Side-chain changes in a minibinder against a bacterial thioesterase domain-containing protein

The target is a bacterial thioesterase domain-containing protein, with the sequence: MTADQLAALAASMPFAKLIGFEVVEAGKDRIVARATVRDDLCTAGGIAHGGFLMTLADCAGALGAFLNLPDGAKTTTTPESKTNLIAAAPAGSVLTATATPVSIGRRLQVWQTRIEREDGKLVALTTQSQMNL

The starting binder has the sequence: SAKEREEEALELVKRIVEMEIDDEEEKAIVALILTRLVFIYNDKEMRKLALEWLKKNGFKKEYKKLKAEQ

Predicted structure:
């Protein structure tokens, strides 16, 4: 996919733009996205806010599910999402979110997203359900 | 602002519809992108470009659906 096509995928999600969500790779079997931990995405302690990490993963998983919409469906919704916050990511960190499918069904998809620092350390792990509508 | 996001999305659509795409999977993804962006922004020029591209590239089902949703 071209840079314009990847940017257009992100443009369909206004909240993704707010957090600086950048699509690096997009296909039916994987989403790779990136975001930088800006100061305004941090806790008072200067590390990535849990809510920002949850949003980053949510965007990646939702995008993966969107590319796997069955015929007749227009969108997905997220009935359930769980994030394990594992390691800190200081302000300025460049984070990579990699979303992969766990299950792709006609009515329900399950996606898992790993958020990693540049040194490869796992920061967060999200599993989320996407209901096809 | 919402206006700025719409303008940026329209410029992306203008560049995307001018691309030559040979891969069928890539075309199918582009068809999804175009229909979604028209749904989100509901911009007349964006809709025109998307409809022209869908028709040209053989996405008849998507074309009819998008045309009916005006």
């Amino acid at each position: 996919m071209t840079a314009d096509q990847l940017a257009a995928l992100a443009a369909s999600m206004p909240f993704a733009k707010l957090i600086g969500f950048e699509v690096v790779e997009a296909g039916k079997d994987r989403i790779v996205a990136r975001a930088t931990v800006r100061d305004d995405l941090c806790t008072a302690g200067g590390i990535a806010h849990g809510g920002f990490l949850m949003t980053l993963a949510d965007c990646a998983g939702a995008l993966g599910a969107f590319l796997n919409l069955p015929d007749g469906a227009k969108t997905t919704t997220t009935p359930e999402s769980k994030t394990n916050l594992i390691a800190a990511a200081p302000a300025g960190s460049v984070l990579t979110a990699t979303a992969t499918p766990v299950s792709i069904g006609r009515r329900l998809q399950v996606w898992q997203t790993r958020i990693e620092r540049e040194d490869g350390k796992l920061v967060a792990l999200t599993t989320q359900s996407q209901m096809n509508l | 602002s919402a206006k700025e996001r719409e303008e940026e999305a329209l410029e992306l659509v203008k560049r995307i519809v001018e691309m030559e795409i040979d891969d069928e999977e890539e075309k199918a993804i582009v068809a999804l992108i175009l229909t979604r962006l028209v749904f989100i922004y509901n911009d007349k020029e964006m809709r025109k470009l998307a409809l022209e591209w869908l028709k040209k590239n053989g996405f008849k089902k998507e074309y009819k659906k998008l045309k009916a949703e005006q």

All structures and outcomes described here are computed predictions, untested by experiment.

The first step makes the change E8F in the binder's first helix, where E8 forms a salt bridge with target K17. The change sharply lowers predicted affinity. The variant cannot be placed reliably on the target, plausibly because phenylalanine has no charge to pair with the lysine. The starting design remains the current lead.

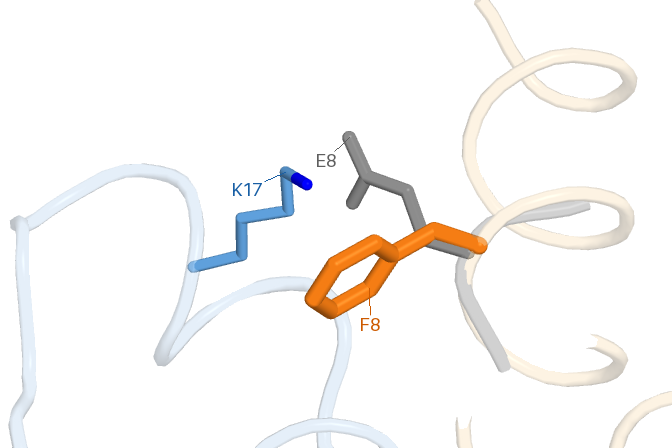
E8F is overlaid on the earlier pose near target K17, with the old side chain gray, the new one orange and the target residue blue. These views use one predicted model apiece and draw its polar contacts as dashes; the discussion ignores those that don't recur across predictions.

The next step, L12V+L32V, shortens binder L12, which rests on target D4, A7 and A8, and binder L32, which rests on target F66 and L67. With this pair, modelled affinity falls steeply. No dependable binding arrangement emerges. Valine has less reach than leucine and suits helices less well, but either position could be responsible.

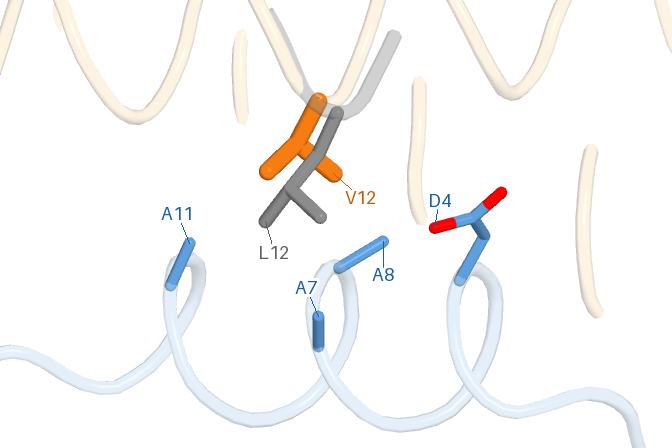
L12V is shown with target D4, A7, A8 and A11.

L32A trims only the leucine lying against target F66 and L67. When it is introduced into the current lead, predicted binding declines. The alanine still meets F66 but loses L67, and binder I33 parts from target Q5. A methyl group probably covers too little of this hydrophobic patch.

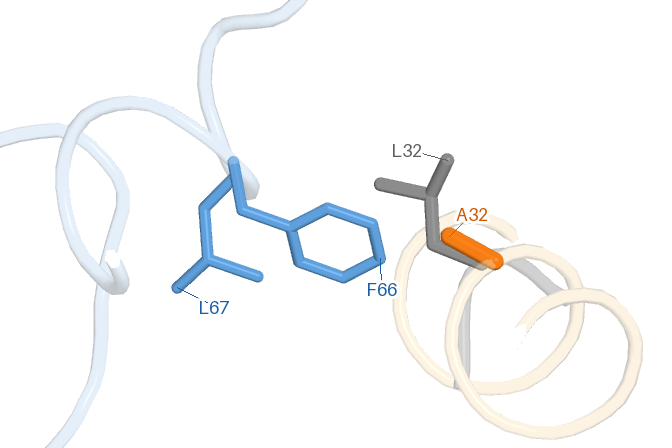
L32A is shown with target F66 and L67.

L32K replaces the same leucine, over target F66 and L67, with a long, charged residue. This leaves predicted affinity about the same, and the change is not kept. The lysine preserves both contacts and adds a hydrogen bond to the backbone of target L69, while binder L12 loses target A8 and binder I33 loses target Q5. Its hydrocarbon stem apparently stands in for leucine as alanine cannot.

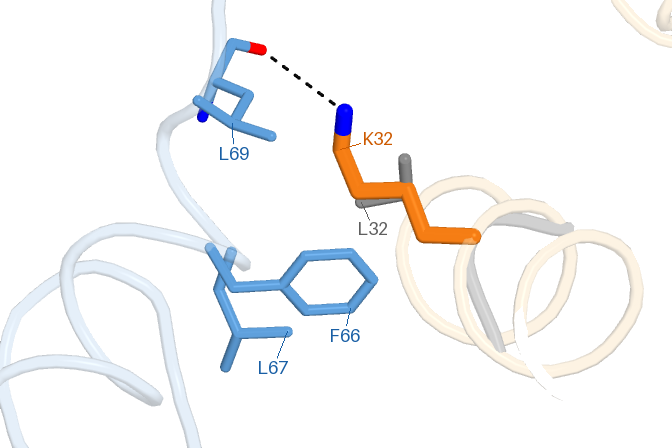
L32K is shown with target F66, L67 and L69.

L12F+E25D enlarges the leucine facing target D4, A7 and A8 and shortens a second-helix glutamate that has no lasting target contact. Modified in this way, the binder has far lower expected affinity. Its position on the target becomes uncertain. An aromatic ring may be too bulky against the target's alanines, although an effect of aspartate on the binder's helix cannot be excluded.

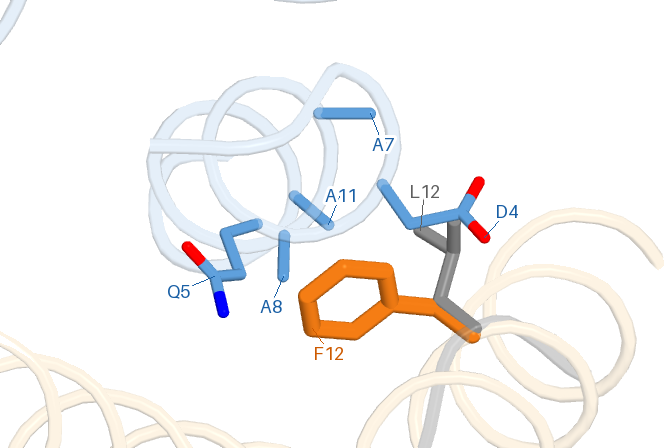
L12F is overlaid on the earlier pose near target D4, Q5, A7, A8 and A11.

E26A removes a second-helix side chain that lies against target Q5 and hydrogen-bonds to it. When it enters the current lead, computed binding declines greatly. No convincing complex forms, which suggests that the hydrogen bond, unavailable to an alanine side chain, helps locate the binder.

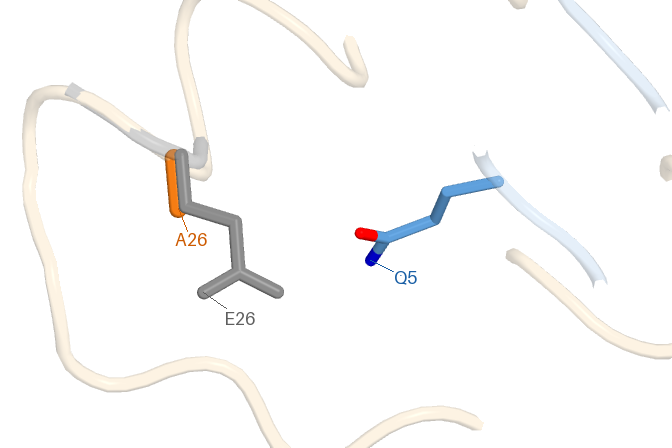
E26A is overlaid on the earlier pose near target Q5.

E8I+L37M alters both the salt-bridge partner of target K17 and the leucine that sits on target A11 and S12. Together they lower predicted affinity severely. The variant has no well-defined placement. Losing the charge pair could be enough, as E8F suggests, so the effect of the more flexible methionine remains unknown.

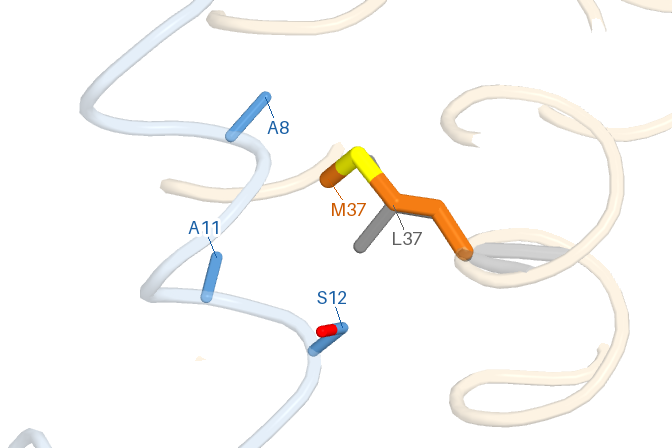
L37M is overlaid on the earlier pose near target A8, A11 and S12.

M19Y+I29E replaces a loop methionine touching target T2, D4 and Q5 and a second-helix isoleucine touching target M1. Through these changes, modelled affinity falls a long way. The new contacts cannot be assigned with confidence. A carboxylate may be unwelcome beside the target's nonpolar methionine, or tyrosine may crowd the binder's loop.

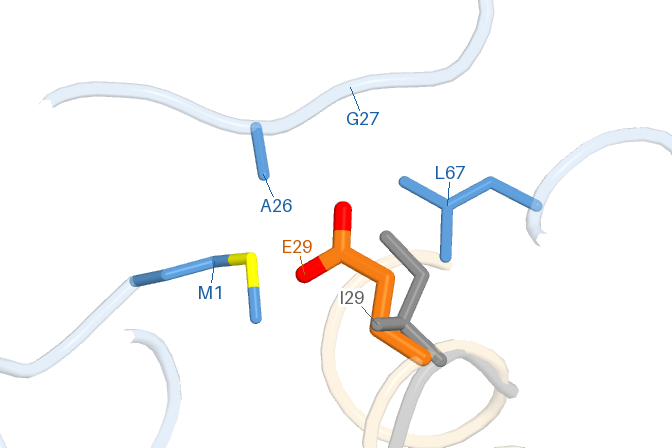
I29E is overlaid on the earlier pose near target M1, A26, G27 and L67.

R15E reverses the charge of a first-helix arginine that leans on target D4 and forms a salt bridge with it. When the reversal is introduced, predicted binding declines sharply. The binder finds no reliable position, probably because an attraction to D4 has become a repulsion.

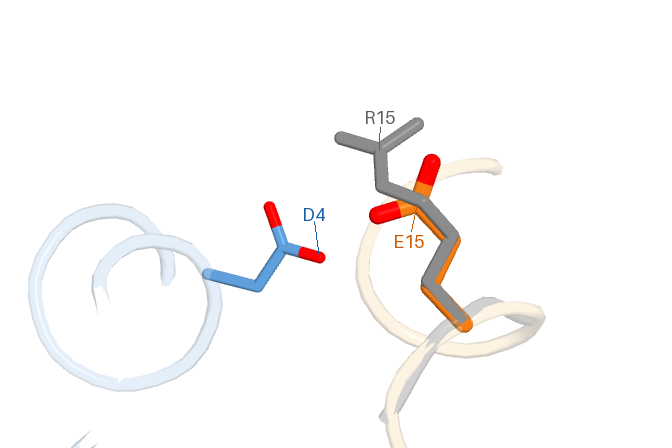
R15E is overlaid on the earlier pose near target D4.

E26S puts a small polar residue in place of the glutamate that hydrogen-bonds to target Q5. It greatly lowers expected affinity, and the bound geometry is unresolved. Serine can form hydrogen bonds yet fares like alanine, so the site seems to need glutamate's reach, its carboxylate, or both.

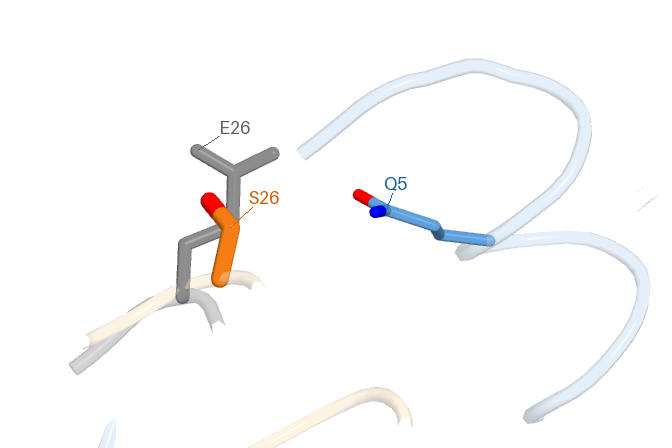
E26S is shown with target Q5.

R36K+K65A changes an arginine that contacts target F66 and a fourth-helix lysine that contacts target K74. With the binder so modified, predicted affinity falls. Binder K36 keeps F66 and gains target S12, but binder A65 makes no persistent contact, and binder I33 loses target Q5. The cost could lie in the lost packing or in removing arginine's flat guanidinium group from near an aromatic ring.

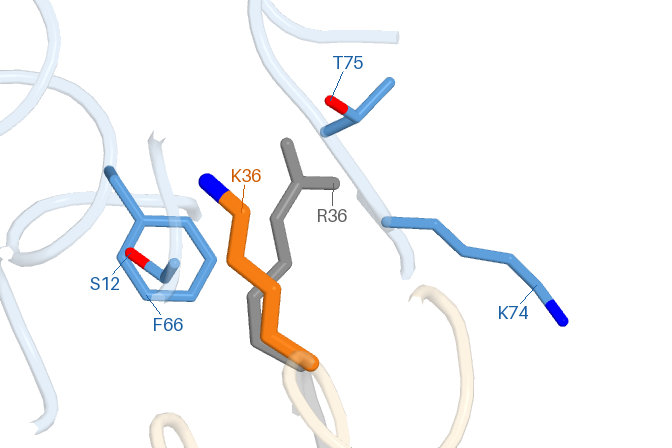
R36K is shown with target S12, F66, K74 and T75.

E8D keeps the charge that pairs with target K17 but shortens the side chain by one carbon. When it is placed in the current lead, modelled binding declines. The aspartate only grazes K17. Binder R36 and I40 gain contacts with target S12 and P14, respectively, while binder I33 loses target Q5 and binder E69 loses its salt bridge to target K74. The loss is milder than with E8F, suggesting that charge helps but length also matters.

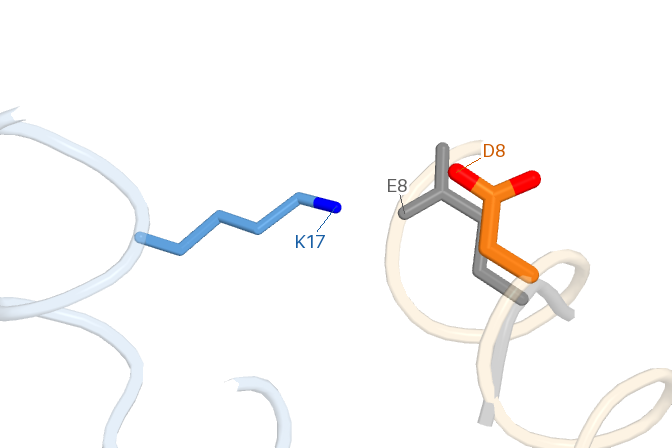
E8D is shown with target K17.

M19E places an acid in the binder's loop, where methionine rests against target T2, D4 and Q5. It raises predicted affinity greatly, and the variant becomes the current lead. The glutamate stays against T2 and hydrogen-bonds to both T2 and Q5. Satisfying these polar residues appears to outweigh the nearby negative charge of target D4.

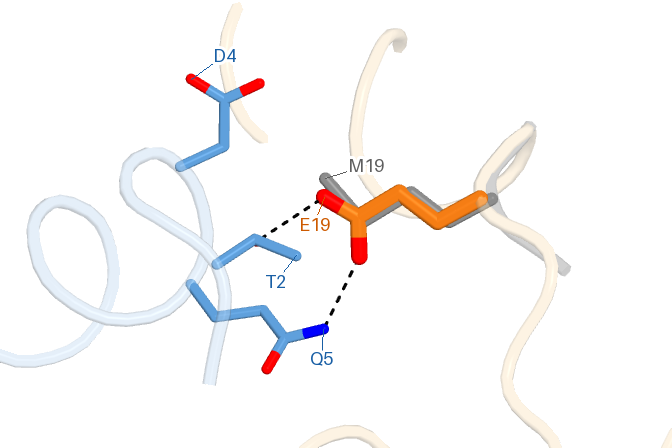
M19E is shown with target T2, D4 and Q5.

R15K+E19S changes the arginine paired with target D4 and the new glutamate bonded to target T2 and Q5. Through this pair, computed affinity falls below that of the current lead. Binder K15 touches D4 without a salt bridge, and binder S19 has no consistent contact. Both replacements may be too short for the earlier polar interactions, though their shares of the loss cannot be separated.

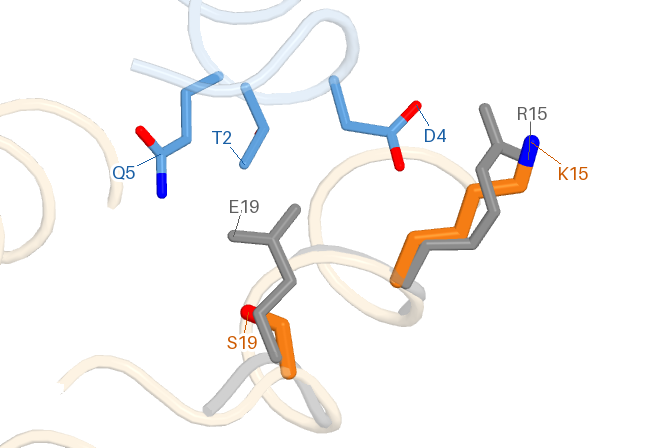
R15K+E19S is shown with target T2, D4 and Q5.

R5Y replaces a first-helix arginine lying against target P14 and K17. When it is introduced, predicted binding holds roughly steady, and the current lead stays. The tyrosine keeps K17 and hydrogen-bonds to the backbone of target L18, but leaves P14. Binder I40 shifts from target S12 to P14, binder I33 loses target Q5, and the salt bridge from binder K61 to target D71 disappears. Gains and losses may cancel.

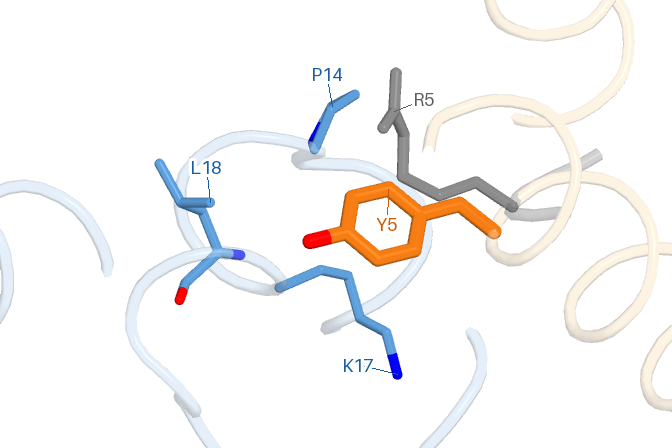
R5Y is shown with target P14, K17 and L18.

R5Y+I40V again replaces the arginine on target P14 and K17, and also shortens the second-helix isoleucine that touches target S12 in the current lead. The pair raises modelled affinity, and both changes are carried forward. Binder Y5 now contacts P14 as well as K17 while bonding to the target L18 backbone, and binder V40 also rests on P14. The bridge from binder K61 to target D71 is again lost. Since R5Y alone is about neutral, I40V makes the difference in this setting, perhaps by letting both side chains fit around the proline. Whether it would help without the tyrosine is unknown.

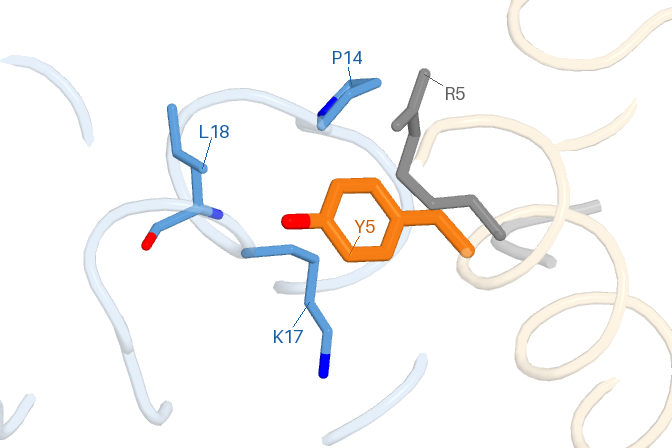
R5Y is shown with target P14, K17 and L18.

L37K puts a charged residue where leucine covers target A11 and S12. With this modification, expected affinity falls drastically. No trustworthy complex is obtained. Unlike binder position 32, this site may leave lysine's charged tip without access to water or a polar partner.

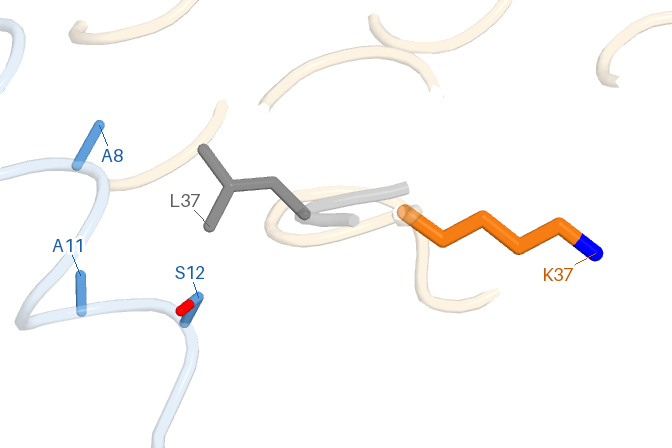
L37K is shown with target A8, A11 and S12.

Y5Q exchanges the tyrosine that contacts target P14 and K17 and bonds to the target L18 backbone. When it enters the current lead, predicted binding is essentially unchanged, and tyrosine is retained. The glutamine keeps the packing without the hydrogen bond, implying that neither that bond nor the ring is essential.

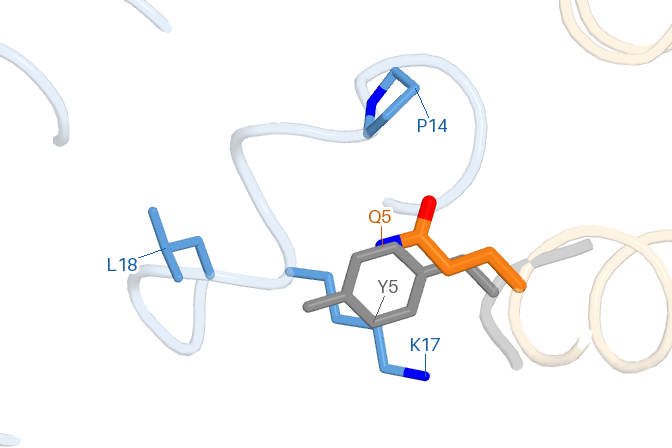
Y5Q is shown with target P14, K17 and L18.

R15M+V30I replaces the arginine paired with target D4 and enlarges a valine resting on target Q5. These changes lower predicted affinity by a wide margin. Both new side chains still touch their partners, but the salt bridge is gone. Its loss is a likely cause, consistent with the other variants at binder position 15, although isoleucine may also crowd target Q5.

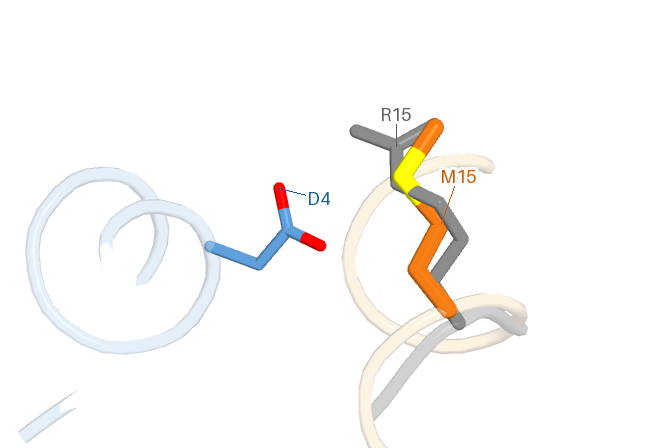
R15M is shown with target D4.

The best design overall carries R5Y+M19E+I40V, has a confidently modelled interface, and is predicted to bind far better than the starting binder. Its sequence is: SAKEYEEEALELVKRIVEEEIDDEEEKAIVALILTRLVFVYNDKEMRKLALEWLKKNGFKKEYKKLKAEQ

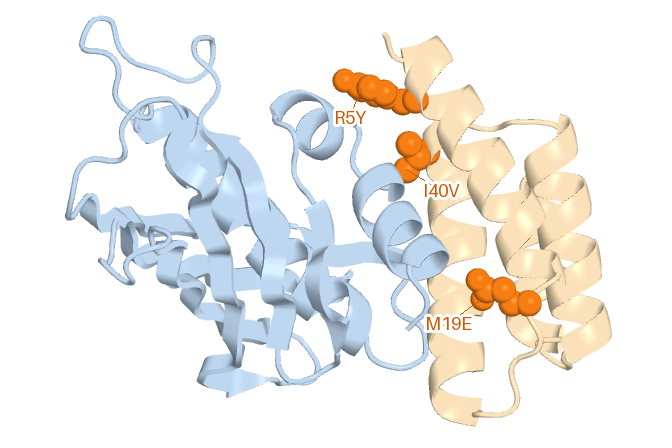
The final complex shows the target in pale blue and the binder in pale orange, with side chains that differ from the start as orange spheres.

Against this target, the predictions favor long polar side chains matched to particular partners: binder E8 to target K17, binder R15 to target D4, binder E26 to target Q5, and binder E19 to target T2 and Q5. Shortening these residues, or removing or reversing their charge, is best avoided. Beside them, the predictions favor leucine at binder positions 12 and 37, over the target's alanine-rich helical surface. Lysine at 37 is strongly disfavored, while the case against resizing position 12 rests only on paired changes.

Elsewhere the predictions allow more freedom. Binder position 32 accepts leucine or lysine near target F66, but does less well with alanine. Around target P14 they favor a compact valine at binder position 40, together with a residue at position 5, either tyrosine or glutamine, that can lie against both P14 and K17 of the target.